Design notebook: a minibinder for a Bacillaceae nucleotidyltransferase domain

Target, nucleotidyltransferase domain-containing protein from Bacillaceae: MLTKKERNMIIEFSKEHLHASILYLFGSYATGLENPNSDIDLAYASNRSLSDSERFFLAQDLANILNKDVDLIDLRKANDVLSIQVLKNGLILYQSNSTERAYMEVVMMKKYARLNEERASFLEDFKSEGSSND
Binder, the 72-residue starting design: SSEEEKENFKKMLEGLGMTQEEWYKFMKDFIDIALDERIRKRAREILKQKIKIAGDDPEGEELLKELEEEEQ

Predicted starting complex, target first:
């Protein structure tokens, strides 16, 4: 489990260096299944772009501050599998407003529905009913 | 629920390419068929939150009652 101090350090780092509007903890630290070798898995959204190398070095800086390994995921670039992990197991650490969070999570739900093949008829029915393609 | 929150919800719907009625149907159908309980729970929380923000919405009020009854 992250301590309150560690949580506060992660939030402040994310606001200052990532300009994060949304920040999740996910993976083993979010589910309470971490061990001493577990990474701290963080996912964020921001209006400012960071290159992959900038994100990598910031993750290393944060890891040095916490003395724990850190994996830092940009939600705008995340694949469907990572998005679903965040939706299932993510704990919100910081949000600028509830509507931006809701938007991102509905997008993740659409990805979940797309990957679930027993829900293919659901997606087709929704498109037929709500589509303007007459 | 403020005018700002209502405007943000409208912008959310525009970003999703959905009307409010379409979004209610999507969320209700998603809750009914999602296999993972954690995902269903989050979807229910979002739907209830946005119904309350919208206010003055008979369709939303009826759906909110249905959702709250299912939680008992």
């Amino acid at each position: 489990m992250l301590t309150k101090k560690e949580r506060n350090m992660i939030i402040e780092f994310s606001k200052e260096h990532l300009h994060a509007s949304i920040l999740y903890l996910f993976g083993s630290y979010a589910t309470g299944l971490e061990n001493p070798n577990s990474d701290i898995d963080l996912a964020y959204a921001s209006n400012r772009s960071l290159s992959d190398s900038e994100r990598f070095f910031l993750a290393q800086d944060l890891a040095n501050i916490l003395n724990k390994d850190v994996d830092l995921i940009d939600l705008r670039k995340a694949n469907d599998v990572l998005s679903i992990q965040v939706l299932k197991n993510g704990l919100i650490l910081y949000q600028s407003n509830s509507t931006e969070r809701a938007y991102m999570e509905v997008v993740m739900m659409k990805k979940y529905a797309r990957l679930n093949e027993e829900r293919a008829s659901f997606l087709e029915d929704f498109k037929s009913e709500g589509s303007s393609n007459d | 629920s403020s005018e700002e929150e209502k405007e943000n919800f409208k912008k959310m719907l525009e970003g999703l390419g959905m009307t409010q009625e379409e979004w209610y149907k999507f969320m209700k159908d998603f809750i009914d068929i999602a296999l993972d309980e954690r995902i269903r729970k989050r979807a229910r929380e979002i739907l209830k939150q946005k119904i309350k923000i919208a206010g003055d919405d008979p369709e939303g009020e009826e759906l909110l009652k249905e959702l709250e009854e299912e939680e008992q």

The site lay mostly on target helices. It combined nonpolar surface (A102, V106, M109, A113), aromatic residues (Y103, Y112, F122) and charged ones (K88, R101, E105, K110), with the strand residue L91 and the loop residues G90 and R119 at its edges. The starting binder met it with three helices. From helix 1, M12 touched T99, A102 and Y103, while L16 touched Y103 and V106. From helix 2, F26, M27, F30 and I33 covered K110, M109, Y112, A113, R119 and F122. From helix 3, I39 lay against L87, K88 and Y112, I46 against A102, and R42 formed a salt bridge with E105.

Every structure and every change in binding below was computed by a model that judges predicted interfaces; nothing was measured. Each candidate was compared with the reference, meaning the best design so far, which at first was the starting binder.

1. The first candidate carried the substitution I33L, on helix 2. With it made, binding to the target was predicted to be comparable, and the reference was kept. I33 had touched R119 and F122 of the target, and its backbone had hydrogen-bonded to R119. L33 held none of these contacts steadily. Leucine and isoleucine are equally nonpolar and alike in size, which may be why the exchange cost so little, though the contacts alone would have suggested a loss.

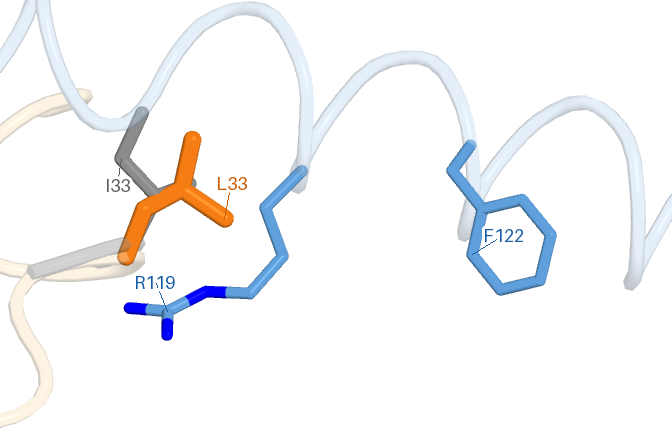
Close-up of I33L, with the old side chain in gray, the new one in orange and target residues R119 and F122 in blue. The close-ups each come from a single predicted structure, whose polar contacts are dashed; the discussion ignores those that don't recur across predictions.

2. The next candidate joined two substitutions, M12F on helix 1 and F30I on helix 2. With both applied to the binder, modelled binding went up, and this design became the reference. M12 had touched T99, A102 and Y103; F12 met A102, Y103 and V106. F30 had lain against M109, Y112 and A113, where the smaller I30 made only light contact. The backbones of G15 and L16 gained hydrogen bonds to Y103 and K110, while N8 lost its contact with T99. An aromatic ring at position 12 probably suited this nonpolar and aromatic patch, but the pair was made together, so neither substitution can be credited alone.

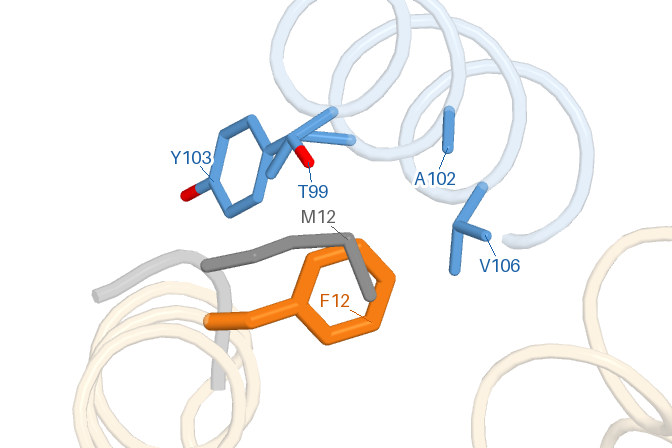
Close-up of M12F, with target residues T99, A102, Y103 and V106.

3. This candidate tested M27F, in the middle of helix 2. Its predicted effect was that binding got much weaker, so the reference stayed. M27 had touched V106 and M109, and F27 kept no steady contact with the target. The backbone hydrogen bonds from G15 and L16 also disappeared, despite new contacts from F26 to V106 and I33 to N116. Phenylalanine is nonpolar too, so the trouble was more likely its rigid, bulky ring than its polarity.

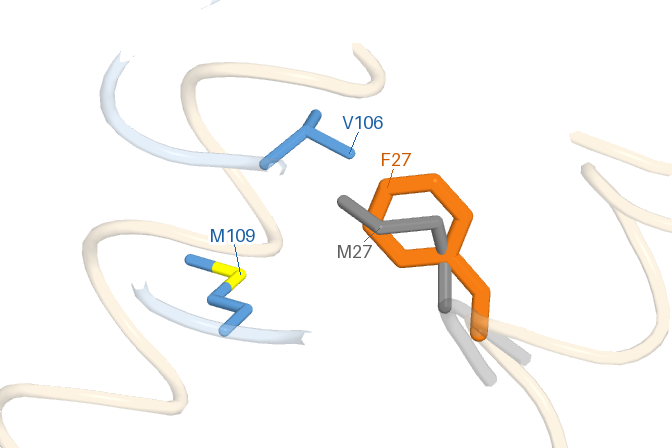
Close-up of M27F, with target residues V106 and M109.

4. Here F12R put a positive charge on helix 1. Binding to the target under this substitution was predicted to be severely impaired, and the candidate was dropped. F12 had covered A102, Y103 and V106. R12 kept only Y103 from that set and formed a salt bridge with E100, while the backbone hydrogen bond from G15 to Y103 was lost. The new salt bridge apparently did not repay the loss of nonpolar contact with A102 and V106.

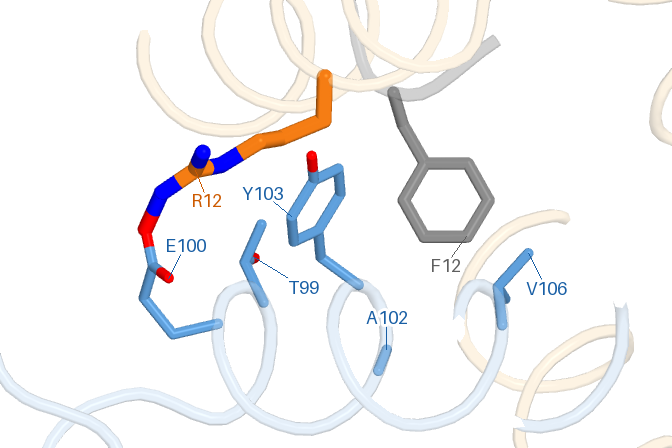
Close-up of F12R, with target residues T99, E100, A102, Y103 and V106.

5. On helix 3, the candidate carried I46E. With this substitution made, binding was predicted to be far poorer, and the reference was retained. I46 had rested on A102 and V106. E46 gave up both and paired with R101 in a salt bridge. W23 and M27 also lost their contacts with V106, and the L16 backbone lost its hydrogen bond to K110. A negative charge was probably a poor replacement for a nonpolar side chain facing alanine and valine, even with an arginine within reach.

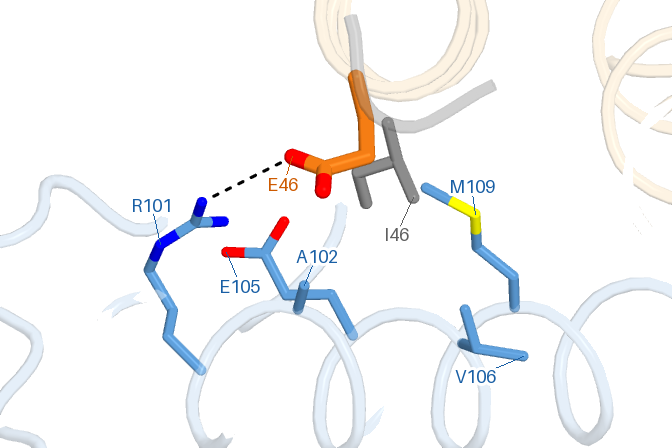
Close-up of I46E, with target residues R101, A102, E105, V106 and M109.

6. A34S, in the loop before helix 3, was combined with I46M. With the pair applied, predicted binding went down, and the reference did not change. A34 had touched Y112; S34 kept that contact and added a hydrogen bond to the same tyrosine. M46 still met A102 and V106, as I46 had. W23 and M27, however, lost their contacts with V106. Those losses may have contributed, but the contacts do not show which substitution was responsible.

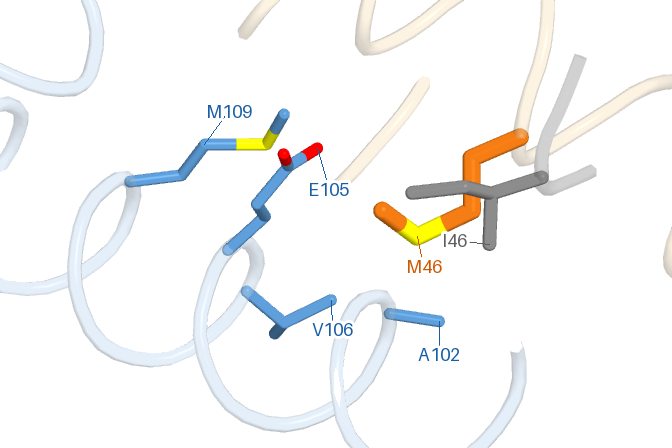
Close-up of I46M, with target residues A102, E105, V106 and M109.

7. Two helix 2 positions changed together in this candidate, F26H and I30V. The pair was predicted to make binding much weaker, and the reference was kept. F26 had covered M109, K110 and A113, whereas H26 touched only K110. V30 met M109 a little more firmly than I30 had, but its light contacts with Y112 and A113 were gone. Histidine is smaller and more polar than phenylalanine, which may explain the lost coverage, though the two effects cannot be separated here.

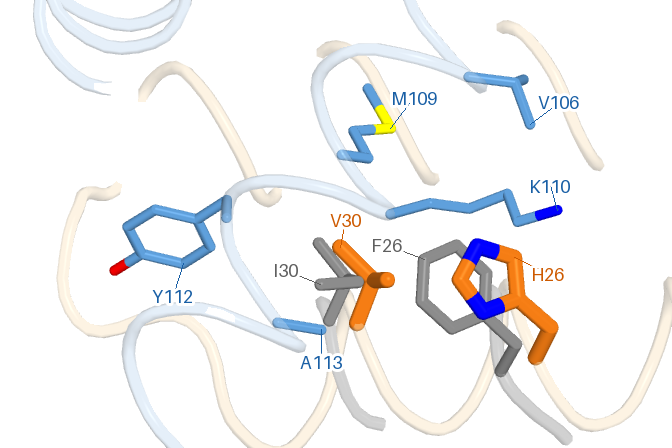
Close-up of F26H and I30V, with target residues V106, M109, K110, Y112 and A113.

8. Helix 3 received I39D and I46R at once. Predicted binding under this pair was severely impaired, and the reference stood. I39 had lain against L87, K88 and Y112, and I46 against A102 and V106. The model could not place the altered binder reliably, so no new contacts can be described. Replacing two nonpolar side chains with charged ones plausibly removed much of what held helix 3 against the target, but the share of each is unknown.

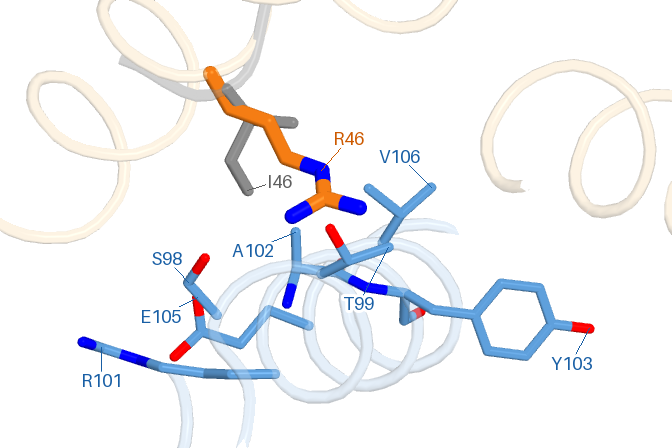
Close-up of I46R, laid onto the earlier design's pose, with target residues S98, T99, R101, A102, Y103, E105 and V106.

9. The candidate changed L16, near the end of helix 1, to tyrosine: L16Y. With that made, binding was predicted to be far poorer, and the substitution was not carried forward. L16 had touched Y103 and V106, and its backbone had hydrogen-bonded to K110. Y16 kept V106 and touched K110, but lost Y103 and the backbone hydrogen bond. The larger, partly polar tyrosine probably did not fit the space that leucine had filled.

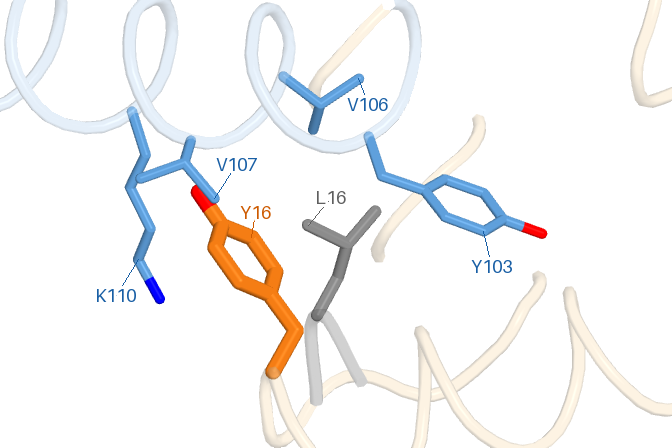
Close-up of L16Y, with target residues Y103, V106, V107 and K110.

10. D36E and R38L were tried together where the loop meets helix 3. With both applied, modelled binding dropped sharply, and the reference remained. D36 had touched K88, and the R38 side chain had hydrogen-bonded to the backbone of N89 while also touching that residue. No reliable placement was predicted for the new pair. Leucine cannot form the hydrogen bond arginine made, which may have mattered; D36E kept the charge, but its own effect was not isolated.

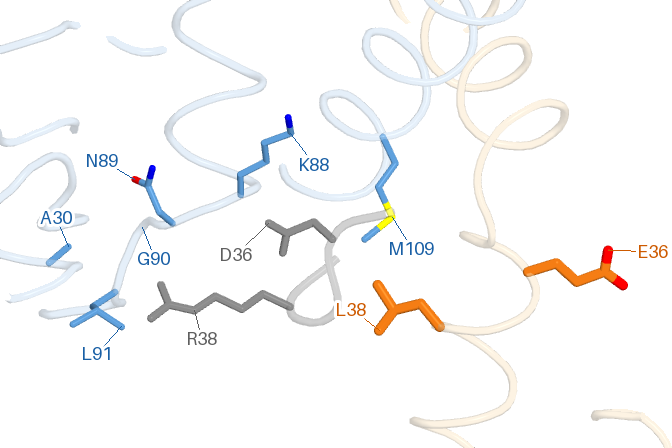
Close-up of R38L and D36E, laid onto the earlier design's pose, with target residues A30, K88, N89, G90, L91 and M109.

11. Position 27 was revisited with M27L. The predicted effect of this single substitution was that binding got much weaker, and M27 was kept. The methionine had touched V106 and M109; L27 made only faint contact with the same two residues. Both side chains are nonpolar, so the difference probably lay in shape and reach, leucine being shorter and branched.

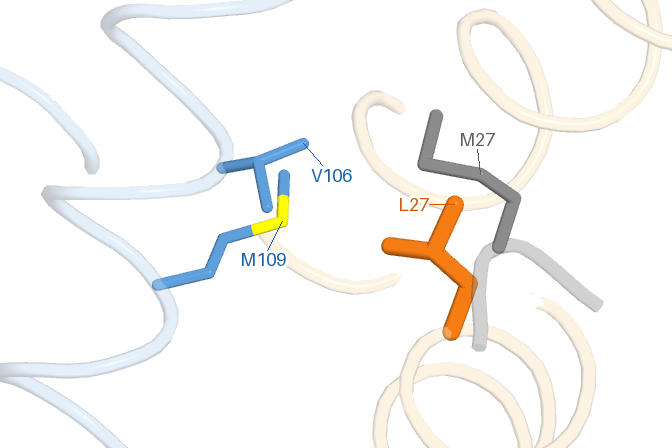
Close-up of M27L, with target residues V106 and M109.

12. A43L enlarged a small side chain on helix 3. Predicted binding under this substitution was severely impaired, so the reference held. L43 still touched M109, as A43 had. Around it, M27 lost both V106 and M109, and A34 lost Y112, while I30 gained M109 and I33 gained A113 and N116. The added bulk may have pushed neighbouring contacts out of place.

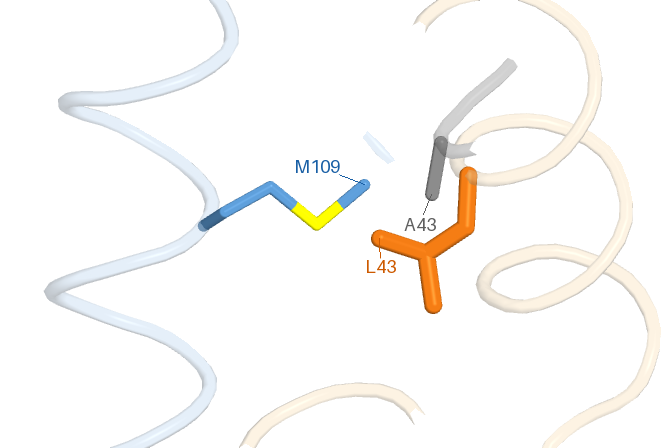
Close-up of A43L, with target residue M109.

13. The candidate paired M27W with A43V. With both made, binding to the target was predicted to be poorer, and neither was carried forward. W27 kept M109 but lost V106, and V43 kept M109. Elsewhere F12 gained T99 and I30 gained M109 and A113, while R42 lost its contact with E105 and I46 lost A102 and V106. Both new side chains were larger than the old ones, which may have disturbed helix 3, though the pair leaves the cause open.

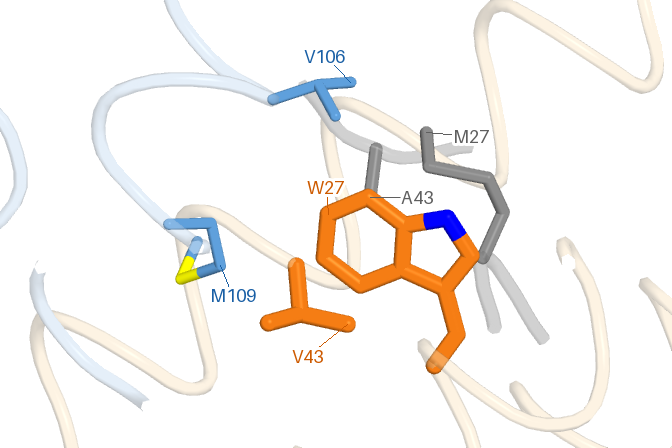
Close-up of M27W and A43V, with target residues V106 and M109.

14. F26S replaced an aromatic side chain on helix 2 with a small polar one. With it applied to the binder, predicted binding went down, and the reference was unchanged. F26 had covered M109, K110 and A113; S26 had no steady contact. M27 lost M109 and the L16 backbone lost its hydrogen bond to K110, against a gain of M109 by I30 and a backbone hydrogen bond from D36 to Y112. Serine was probably too small and too polar to replace the ring.

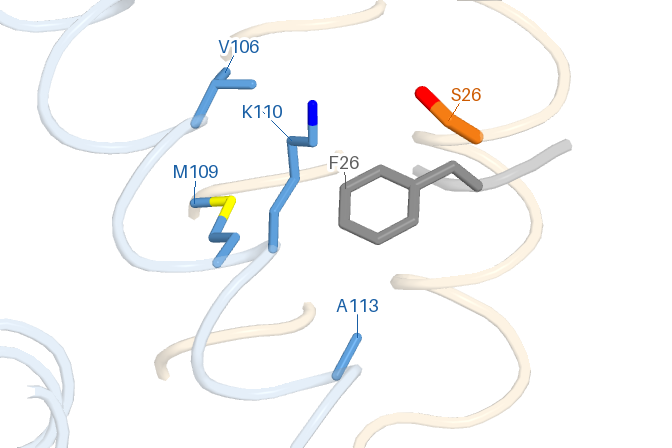
Close-up of F26S, with target residues V106, M109, K110 and A113.

15. L16I on helix 1 was joined to I46F on helix 3. Binding under the two together was predicted to become much weaker, and the reference stayed. I16 kept Y103 and V106 but lost the backbone hydrogen bond to K110. F46 kept A102 and V106 and added M109. Yet W23 and M27 lost V106, the G15 backbone lost its hydrogen bond to Y103, and R38 came near the like-charged K88. More nonpolar contact at position 46 did not offset the rest; the larger ring may have crowded its neighbours, but L16I could also have been at fault.

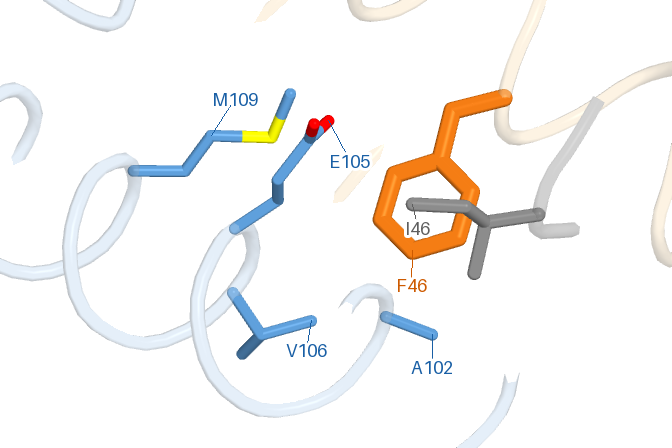
Close-up of I46F, with target residues A102, E105, V106 and M109.

16. L35D placed an acidic residue in the loop before helix 3. Binding to the target under this substitution was predicted to be improved, and the candidate became the reference. L35 had only grazed Y112. D35 formed a hydrogen bond to Y112 through its side chain and another through its backbone. As this was a single substitution, the predicted gain belongs to it, and a polar side chain able to bond with the tyrosine is the likely reason.

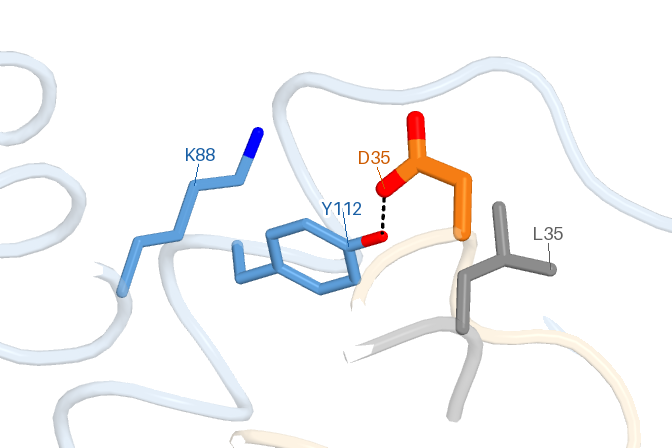
Close-up of L35D, with target residues K88 and Y112.

17. M27L returned on the new reference, now joined by Q49K on helix 3. With both made, binding was predicted to be poorer, and the reference was kept. L27 again made only faint contact with V106 and M109. Q49 had barely reached S98, while K49 hydrogen-bonded to it. That added bond seemingly did not make up for the reduced nonpolar contact at position 27.

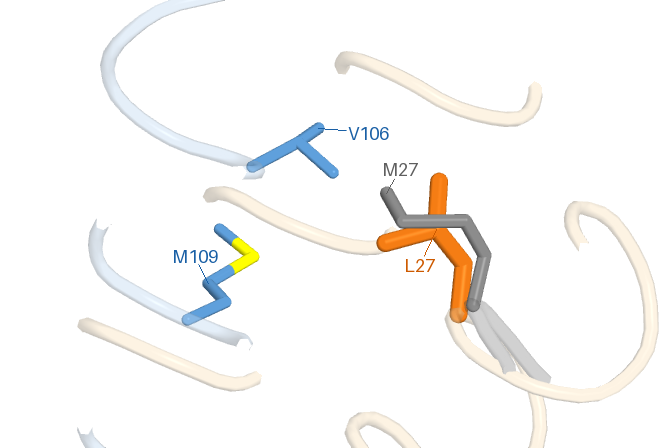
Close-up of M27L, with target residues V106 and M109.

The best design overall was therefore the reference set by L35D. It differed from the starting binder by M12F, F30I and L35D, was predicted to bind better than that binder, and had a confidently modelled interface.

Final design: SSEEEKENFKKFLEGLGMTQEEWYKFMKDIIDIADDERIRKRAREILKQKIKIAGDDPEGEELLKELEEEEQ

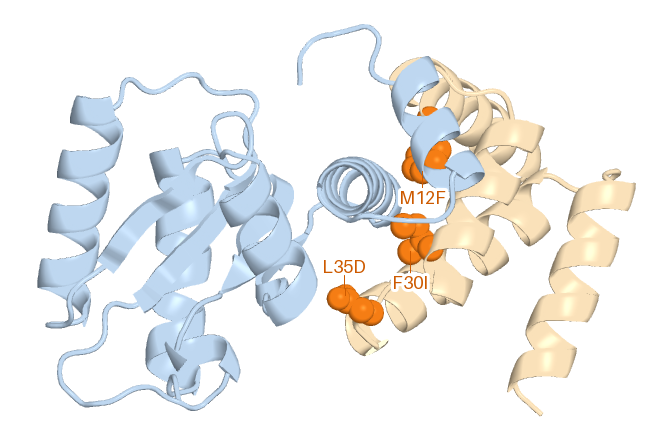
The whole final complex, with the target in pale blue, the binder in pale orange and the side chains that differ from the start as orange spheres.

What this target wants from a binder, as far as the predictions go, is a closely fitted nonpolar core with polar contacts around it. The core faces A102, Y103, V106 and M109. At position 12 they favored phenylalanine, though it arrived together with F30I, and they disfavored arginine. Position 16 favored leucine over tyrosine; isoleucine was tested only alongside I46F. Position 27 favored methionine, since phenylalanine and leucine were each predicted to do much worse alone. Position 26 favored a large aromatic side chain over serine. Position 43 favored alanine, with leucine predicted to be clearly too much.

At position 46, isoleucine outlasted every alternative, but only glutamate was tested alone. Position 33 accepted leucine at no clear predicted cost.

Around this core, the predictions favored aspartate at position 35, where it can hydrogen-bond to Y112. Keeping D36 and R38 near K88 and N89, and I39 against L87, K88 and Y112, also looked sensible, although those positions changed only in pairs. The salt bridge from R42 to E105 was present in the final interface but was never tested by substitution.

The predictions advise against placing charge where the binder faces A102 and V106, even when a salt bridge is on offer, and against adding bulk at position 43. They also suggest that a new contact is a poor guide by itself: several candidates gained one and were still predicted to bind less well, often as neighbouring residues lost theirs.